A methionine on one strand of PCu(A)C, a copper chaperone from Streptomyces, lies among the phenylalanines of a small designed binder. Other methionines share this face of the target, along with lysines, threonines and histidines. Every structure and every effect on binding described here is a computational prediction, not a measurement.

The target sequence is: MNRHTTLAVALTLTAGLTLAGCGGDSVPRIEVADPYMPQPVTQQMAGAYLTVKNNGDTAEKLTEVTSNLAKTITIHKTVGNKMEQVESLPVPANGTLRLSHGGNHLMFMGLKSKPAKGDVFTVTLHFAAADPVRVQIPVKAADYQPKH

The starting binder, a 71-residue minibinder, is: MIFIFLYEDGSYDIFEYNDDTGKEIEVSYKANDIKELIKKLYKKYKEPIVVVRFINGFFHVKEFPYDDDDQ

Predicted starting complex, target first:
């Protein structure tokens, strides 16, 4: 009689208890909503927008955005109808950071190809403490604005 | 290339952007109007000039590598 049957039963019971105990809190620390890029007129510059939700009890910072679409992606806020590049934007504990027209935004400079409406590209959001988050950004019509 | 971020009040920011490295460096130049500024920067750098008008949170982009006589 092989002892493998006894080991298999013990592993099965352990695996069964593990399955029954399913870790239920699969909500990520960082979630991203409503990403979009209005189709740029030229390859030289494009804006992009999204919302970052922090499900953690500790404040976070968006510190860098990277993508294969452009070598340079900068983070901006708007002050008095003027853009100001910043090194980071805060994401409040249990709160959100919104990037929108007339507010905070991402700027892509020197794009490697011209995005067209209907394209989707990937960016990586980098945070001070949280793991990076990959986001797929759809390219929308040049005059697109979300209702919200 | 040279980026001019032009605001509604007529103020502007100027950046020299290096396509090879992805670095941008803010530079300072004075001019009486945007046409003079573009001509001055083109003469200095001999590179494309990209004007980004920032109006009500929207970007209006125009590139000036080779303006004809209309401007």
């Amino acid at each position: 009689m092989n002892r493998h049957t006894t080991l298999a039963v013990a592993l099965t019971l352990t695996a069964g208890l593990t399955l029954a105990g399913c870790g239920g809190d699969s909500v990520p620390r960082i979630e991203v909503a409503d990403p979009y890029m209005p189709q740029p007129v030229t390859q030289q510059m494009a804006g992009a927008y999204l919302t970052v939700k922090n499900n953690g009890d500790t404040a976070e910072k968006l510190t860098e955005v990277t993508s294969n679409l452009a070598k340079t992606i900068t983070i901006h806020k708007t002050v008095g109808n003027k853009m100001e590049q910043v090194e980071s934007l805060p994401v409040p504990a249990n709160g959100t950071l919104r990037l929108s027209h007339g507010g905070n935004h991402l700027m892509f400079m020197g794009l490697k190809s011209k995005p067209a409406k209907g394209d989707v590209f990937t960016v990586t959001l980098h945070f001070a403490a949280a793991d990076p988050v990959r986001v797929q950004i759809p390219v929308k019509a040049a005059d697109y604005q979300p209702k919200h | 290339m040279i980026f001019i971020f032009l605001y509604e009040d007529g103020s502007y920011d100027i950046f020299e952007y290096n396509d090879d490295t992805g670095k941008e460096i803010e530079v300072s130049y004075k001019a009486n109007d945007i046409k003079e500024l573009i001509k001055k920067l083109y003469k200095k750098y001999k590179e494309p000039i990209v004007v980004v008008r920032f109006i009500n949170g929207f970007f209006h982009v125009k590139e000036f590598p080779y303006d004809d006589d209309d401007q």

That methionine is the target's Met83, touched by the binder's Phe5, Phe54 and Phe59. Nearby, the binder's Tyr7, Asp9 and Ser11 gather around target Lys82. Each design alters the current lead, meaning the best binder so far, and is judged against it.

The first design changes valine 27 to isoleucine, phenylalanine 58 to leucine and phenylalanine 59 to proline, which presumably makes it a far poorer binder than the start. No reliable pose emerges. Val27 has no steady contact, but Phe58 normally rests on the target's His101 and Gln145, and Phe59 on its Met45, Gly47, Met83 and His105. Losing both rings, and putting proline in a strand, are plausible causes.

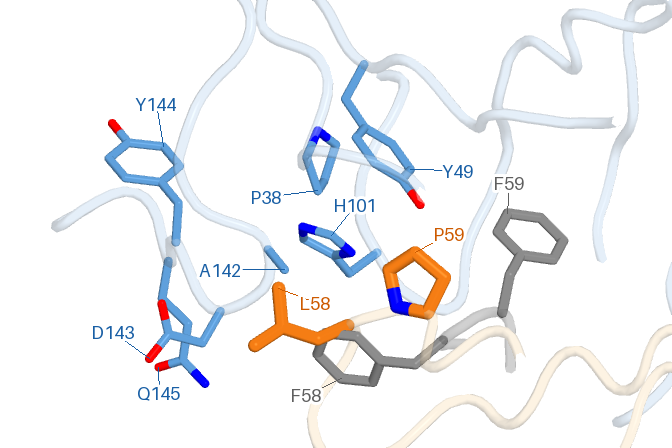
Binder phenylalanine 58 to leucine and phenylalanine 59 to proline near target Tyr49, His101 and Gln145, with old side chains gray, new ones orange and target residues blue. Only one of the repeated predictions is pictured each time, with dashes for its possible hydrogen bonds; only those that persist from model to model count as bonds in the text.

Benchmarked against the start, tyrosine 17 to tryptophan ranks lower for predicted binding. Both strand residues hydrogen-bond to the target's Thr72 and lie against its Thr72, Met109 and Gly110, but only tyrosine also bonds to the Met109 backbone. Binder Glu63 meanwhile gains contact with target Gln44. The missing bond may contribute, though the contacts do not establish a cause.

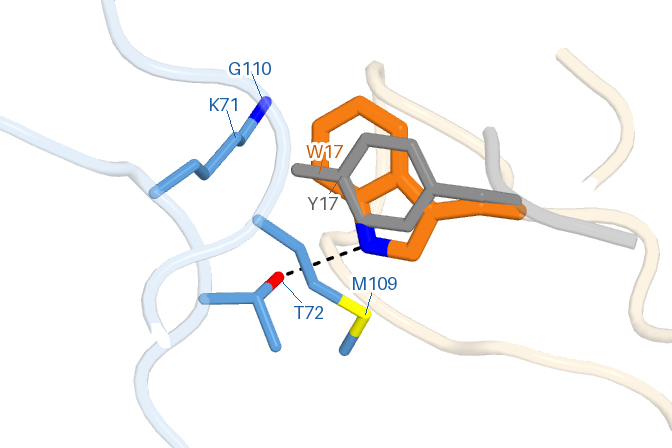
Tyrosine 17 to tryptophan beside target Thr72, Met109 and Gly110.

One would expect a design with tyrosine 17 to glutamate, valine 61 to isoleucine and glutamate 63 to leucine to bind more weakly than the start. Its placement on the target is uncertain. Val61 and Glu63 only graze the target to begin with, so suspicion falls on position 17, where a carboxylate is a poor substitute for a ring lying on target Met109.

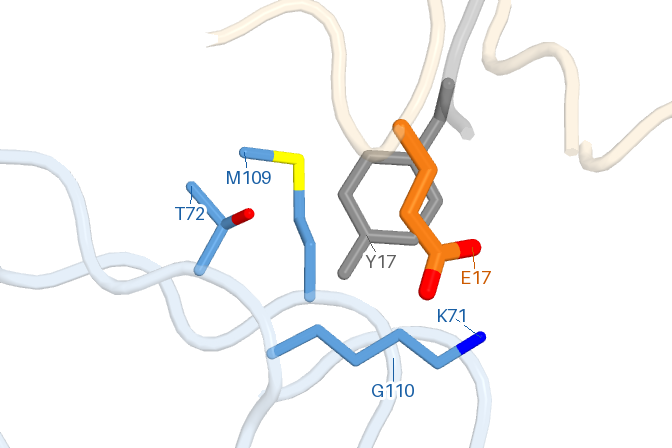
Tyrosine 17 to glutamate near target Thr72, Met109 and Gly110.

Changing phenylalanine 15 to isoleucine, glutamate 24 to isoleucine and proline 48 to glycine appears, in the model, to improve binding greatly. Phe15 has no steady contact and Glu24 merely brushes the target's Thr72, Thr74 and Gln85, whereas both isoleucines settle against its Met109. Branched, nonpolar side chains suit strands and methionine alike, which may explain the gain, although no single change can take credit. Loop position 48 still makes no steady contact. Elsewhere, binder Glu63 gains target Gln44, and binder Asp20 loses a backbone hydrogen bond to target Lys71. This design becomes the current lead.

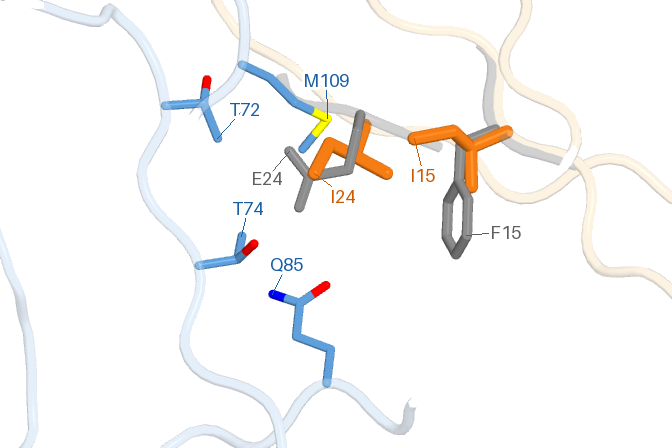
Phenylalanine 15 to isoleucine and glutamate 24 to isoleucine near target Thr72, Thr74, Gln85 and Met109.

Against the new lead, glutamate 47 to leucine wins on predicted affinity. Neither side chain at this loop position steadily touches the target, so the contacts do not explain the result. The change is carried forward into the current lead.

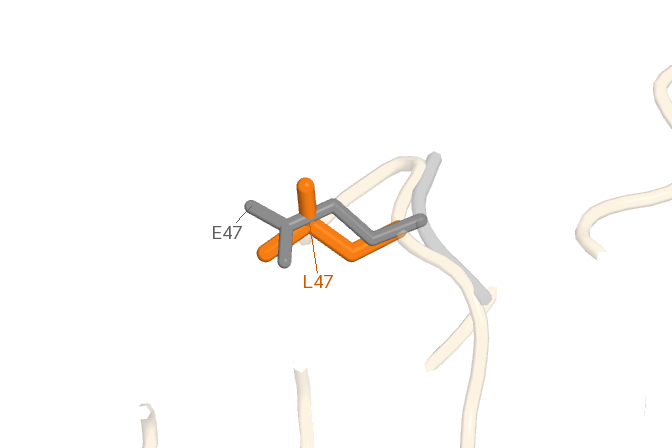
Glutamate 47 to leucine, with no target residue close enough to draw.

Glycine 22 to tyrosine, valine 52 to lysine and phenylalanine 58 to leucine together make the binder far inferior to the current lead in predicted binding. The model cannot dock it with confidence. In the lead, the Gly22 backbone hydrogen-bonds to target Thr72, and Val52 sits on target Met45. A bulky ring might crowd the first site and a charge might disfavor the second, while Phe58 is also lost.

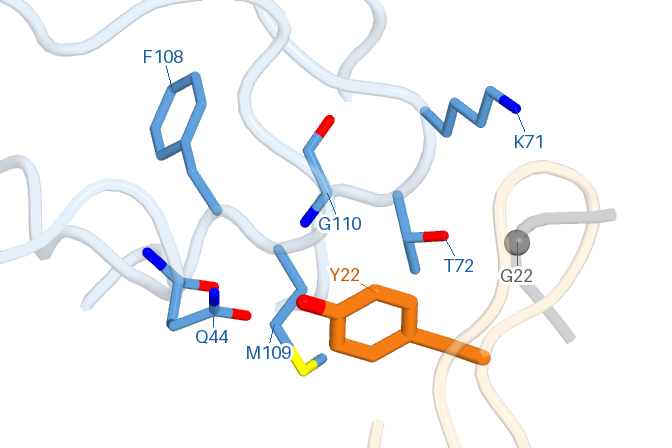
Glycine 22 to tyrosine, laid onto the earlier design's pose, near target Lys71, Thr72 and Met109.

A design with methionine 1 to arginine, phenylalanine 3 to histidine and phenylalanine 54 to glutamine ranks far below the lead for computed binding. No dependable pose is found. Met1 is marginal, but Phe3 covers the target's Gln44, Met45 and Met109, and Phe54 spans its Thr78, Asn81, Lys82, Met83 and His105. Polar replacements probably serve these methionine-bearing patches poorly.

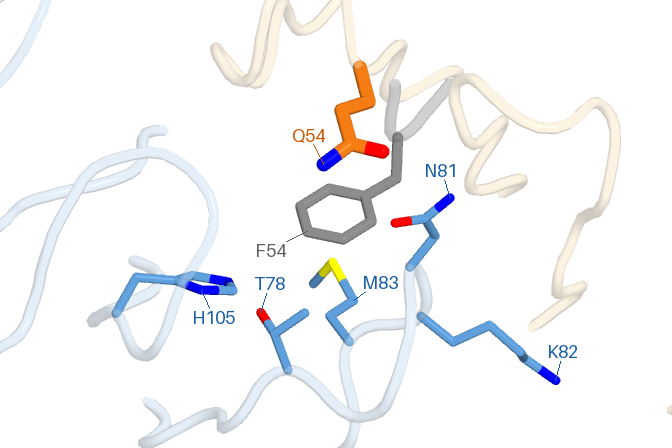
Phenylalanine 54 to glutamine near target Thr78, Asn81, Lys82, Met83 and His105.

With phenylalanine 3 to leucine, phenylalanine 54 to leucine and phenylalanine 59 to lysine, one would expect much weaker binding than the lead's. The pose is again unresolved. The leucines stay nonpolar but offer less surface, and lysine brings charge to a position that faces the target's Met45, Met83 and Met107. Their separate costs are unknown.

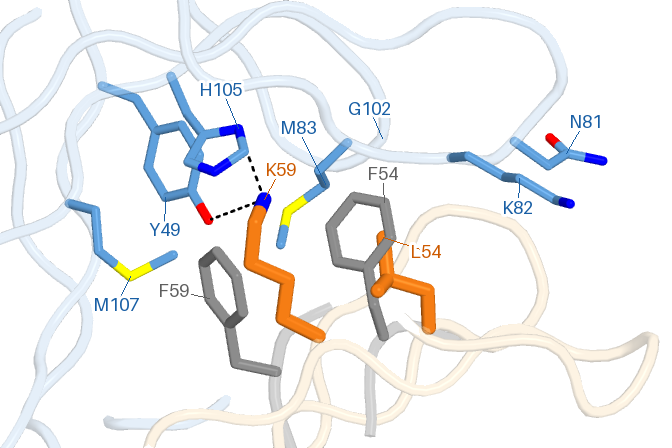
Phenylalanine 54 to leucine and phenylalanine 59 to lysine near target Lys82, Met83, His105 and Met107.

Phenylalanine 54 to histidine, on its own, appears to impair modelled binding severely. Histidine keeps target Met83 but gives up Thr78, Asn81, Lys82 and His105. Aromatic character alone is evidently not enough, and this strand position seems to need a larger, less polar ring.

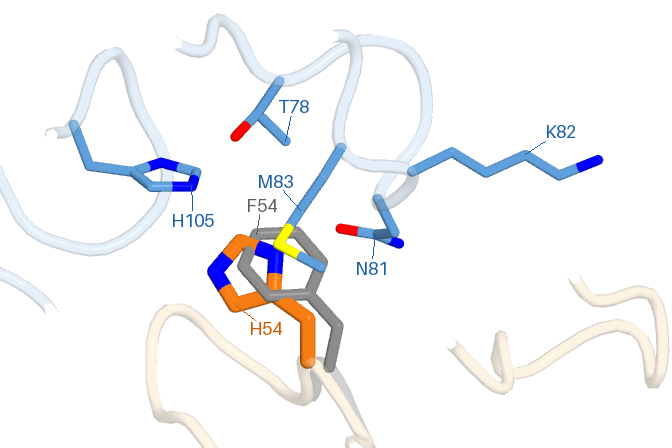
Phenylalanine 54 to histidine near target Thr78, Asn81, Lys82, Met83 and His105.

Against the lead, phenylalanine 3 to tyrosine, phenylalanine 59 to leucine and glutamate 63 to phenylalanine roughly tie on predicted affinity. Tyr3 keeps the old contacts and adds a hydrogen bond to the target's Gln44 backbone. Leu59 retains only target Met83, and Phe63 lies on target Thr42 and Gln44 as the glutamate does. Binder Tyr17 and Asp19 each lose a hydrogen bond, so gains and losses may cancel. The lead is unchanged.

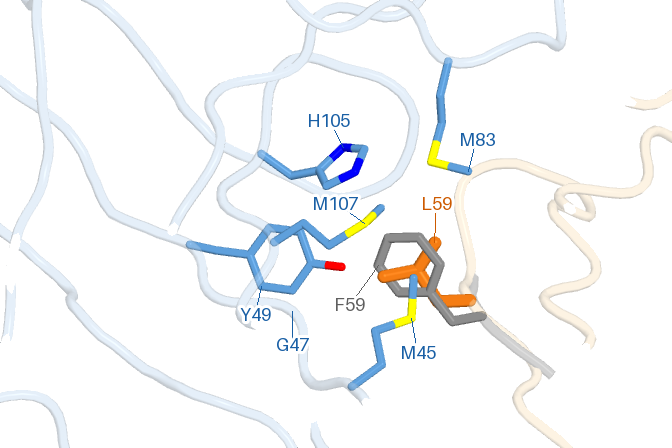
Phenylalanine 59 to leucine near target Met45, Met83, His105 and Met107.

Phenylalanine 54 to tyrosine, phenylalanine 59 to methionine and glutamate 63 to leucine presumably leave the binder on par with the lead. Tyr54 hydrogen-bonds to target Thr78 and still covers Asn81, Lys82 and Met83, consistent with a need for a large ring. Met59 keeps the target's Met45 and Met83, and Leu63 its Thr42. Binder Gly57 also gains a backbone hydrogen bond with target Gly102.

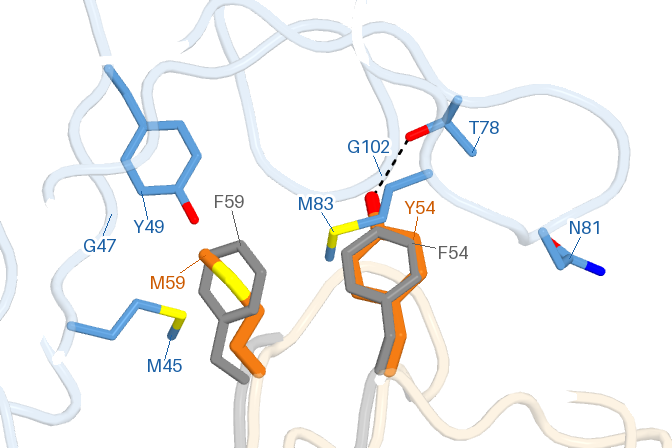
Phenylalanine 54 to tyrosine and phenylalanine 59 to methionine near target Met45, Thr78, Asn81 and Met83.

Benchmarked against the lead, aspartate 19 to asparagine, phenylalanine 54 to histidine and phenylalanine 58 to leucine rank far lower for predicted binding. Asn19 lacks the backbone hydrogen bond to target Lys71, and His54 again holds only target Met83. Leu58 leaves the target's His101 and Gln145 and just grazes its Ala142. The histidine, already costly alone, could account for the result.

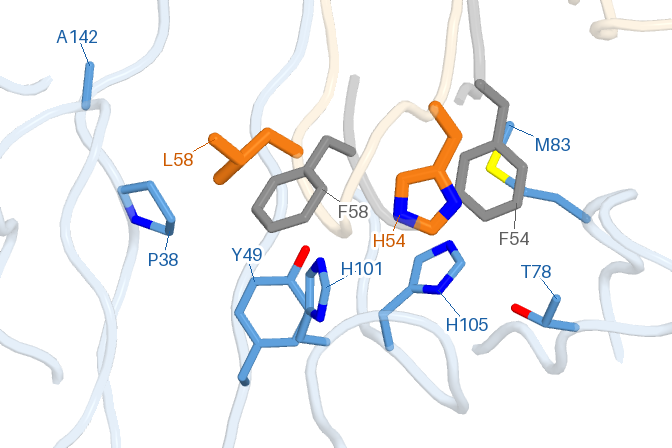
Phenylalanine 54 to histidine and phenylalanine 58 to leucine near target Met83, His101, His105 and Ala142.

When tyrosine 17 to tryptophan is made in the current lead, one would expect about equally tight binding. As before, tryptophan keeps the hydrogen bond to target Thr72 and the packing, without the bond to the Met109 backbone. That bond is therefore not essential here. Perhaps the binder's Ile15 and Ile24, now also on target Met109, cushion a change that was costly in the starting design.

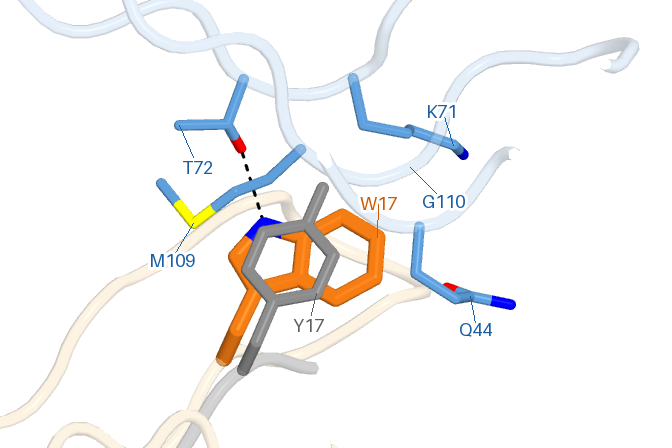
Tyrosine 17 to tryptophan near target Lys71, Thr72, Met109 and Gly110.

Serine 11 to glutamate, valine 50 to alanine and glutamate 63 to tyrosine appear to have little net effect on computed binding. Glu11 trades a hydrogen bond for a salt bridge with target Lys82, and Ala50 and Tyr63 both still reach target Gln44. Binder Asp9 already pairs with that lysine, so another acid may add little.

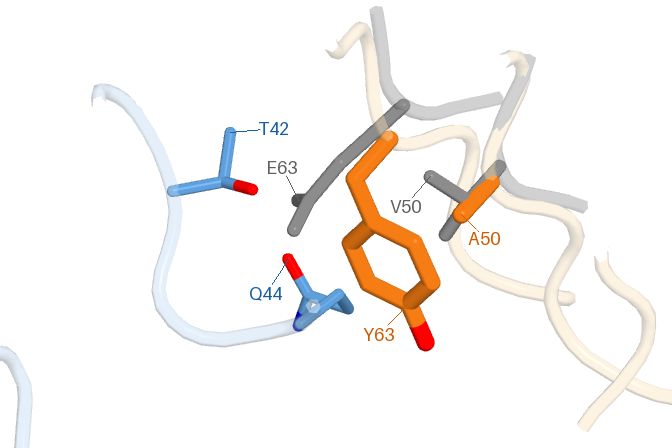
Valine 50 to alanine and glutamate 63 to tyrosine near target Thr42 and Gln44.

Against the lead, aspartate 19 to lysine about ties on predicted affinity. This loop position loses its backbone hydrogen bond to target Lys71 and now only skims it. Neither that bond nor the negative charge seems to matter much.

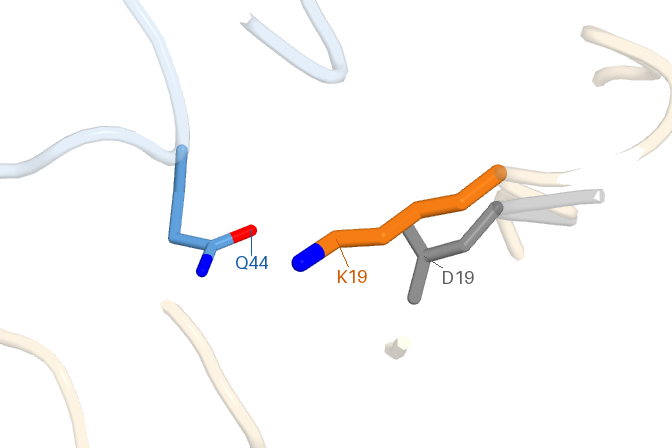
Aspartate 19 to lysine, shown with target Gln44.

Tyrosine 7 to phenylalanine, phenylalanine 58 to lysine and glutamate 63 to arginine make the binder far inferior to the lead in modelled binding. Phe7 keeps target Lys82 and adds Met83, and Arg63 still meets target Gln44. Lys58, however, makes no steady contact, and neighboring Gly57 loses its backbone hydrogen bond to target His101. Position 58 is the likeliest cause, though it is not changed alone.

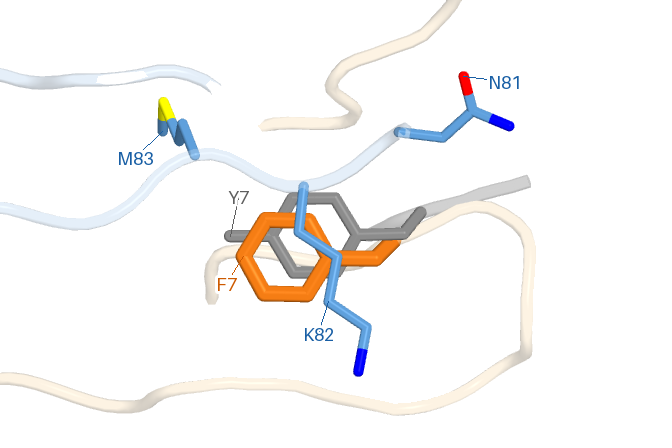
Tyrosine 7 to phenylalanine beside target Asn81, Lys82 and Met83.

A design with aspartate 33 to serine, glycine 48 to proline and aspartate 70 to asparagine ranks about level with the lead for predicted binding. None of these loop positions steadily touches the target, before or after. Since the original proline returns without evident cost, the isoleucines probably supplied the earlier large gain.

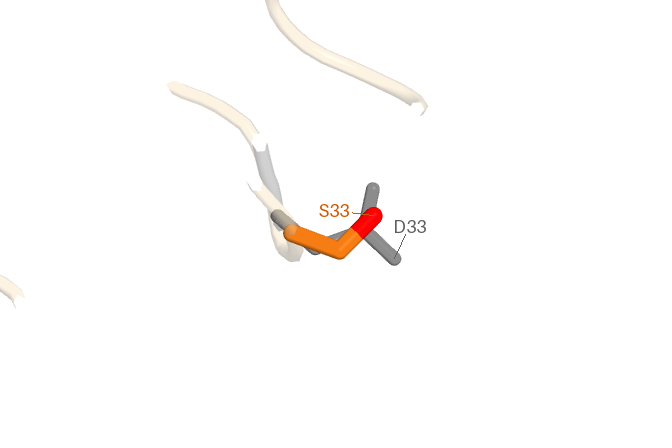
Aspartate 33 to serine, with no target residue near enough to draw.

One would expect glutamate 63 to histidine to leave binding about as tight as the lead's. Histidine keeps target Gln44 and lets go of Thr42, suggesting that this strand position needs no negative charge.

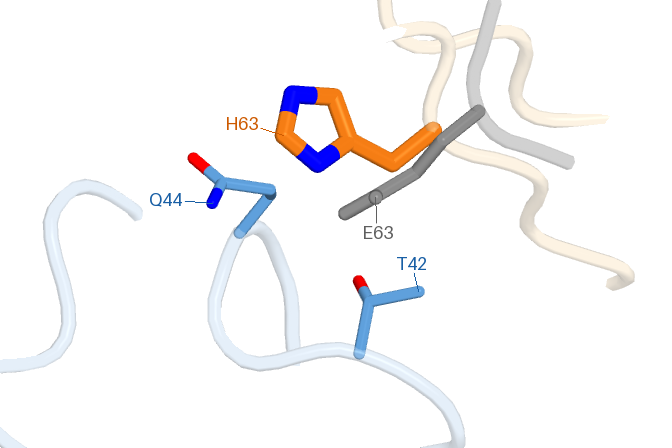
Glutamate 63 to histidine beside target Thr42 and Gln44.

Glutamate 63 to leucine appears to have essentially no effect on predicted binding. Leucine hardly reaches the target's Thr42 and Gln44, while binder Tyr7 gains target Met83 and binder Asp19 loses its bond to target Lys71. Contacts at position 63 seem to contribute little.

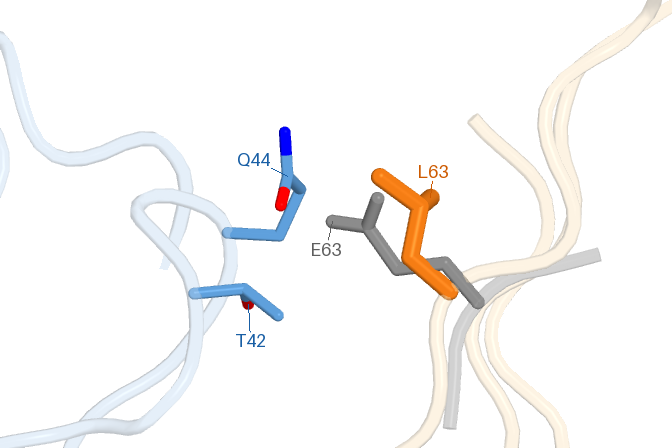
Glutamate 63 to leucine beside target Thr42 and Gln44.

The best design overall carries phenylalanine 15 to isoleucine, glutamate 24 to isoleucine, glutamate 47 to leucine and proline 48 to glycine. It is predicted to bind far better than the start, with a confidently modelled interface.

Its sequence is: MIFIFLYEDGSYDIIEYNDDTGKIIEVSYKANDIKELIKKLYKKYKLGIVVVRFINGFFHVKEFPYDDDDQ

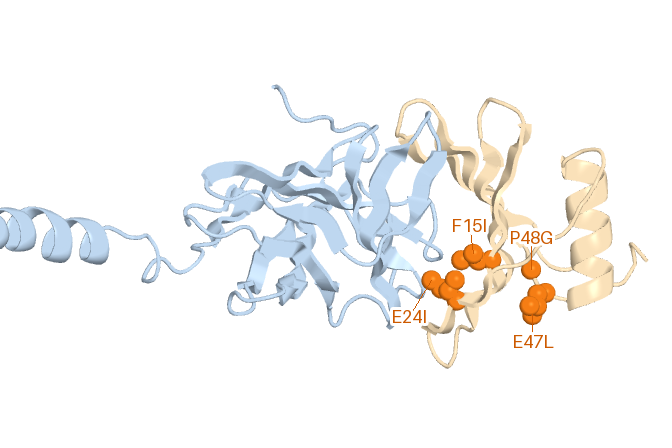
The final complex, with the target pale blue, the binder pale orange and side chains that differ from the start as orange spheres.

For this target, the predictions favor nonpolar cover over its methionines. Binder Phe3 and Val52 meet Met45, Phe5 meets Met83 and Met107, and Ile15 and Ile24 join Tyr17 on Met109. Position 54 does best with phenylalanine, or tyrosine in the combination tried. Position 59 accepts phenylalanine and, alongside other changes, leucine or methionine. Phe58 is worth keeping against target His101 and Gln145, since every design replacing it fares much worse, although always with other changes present. Leu47 helps for reasons the contacts do not reveal.

Around this core, the favored design keeps Asp9 and Ser11 at target Lys82 and Gly22 at target Thr72, while binder positions 19 and 63 allow considerable freedom. The predictions argue most clearly against histidine at 54. Less directly, they discourage charge at 17, 52, 58 or 59, proline at 59, bulk at 22, and the removal of several interface rings at once.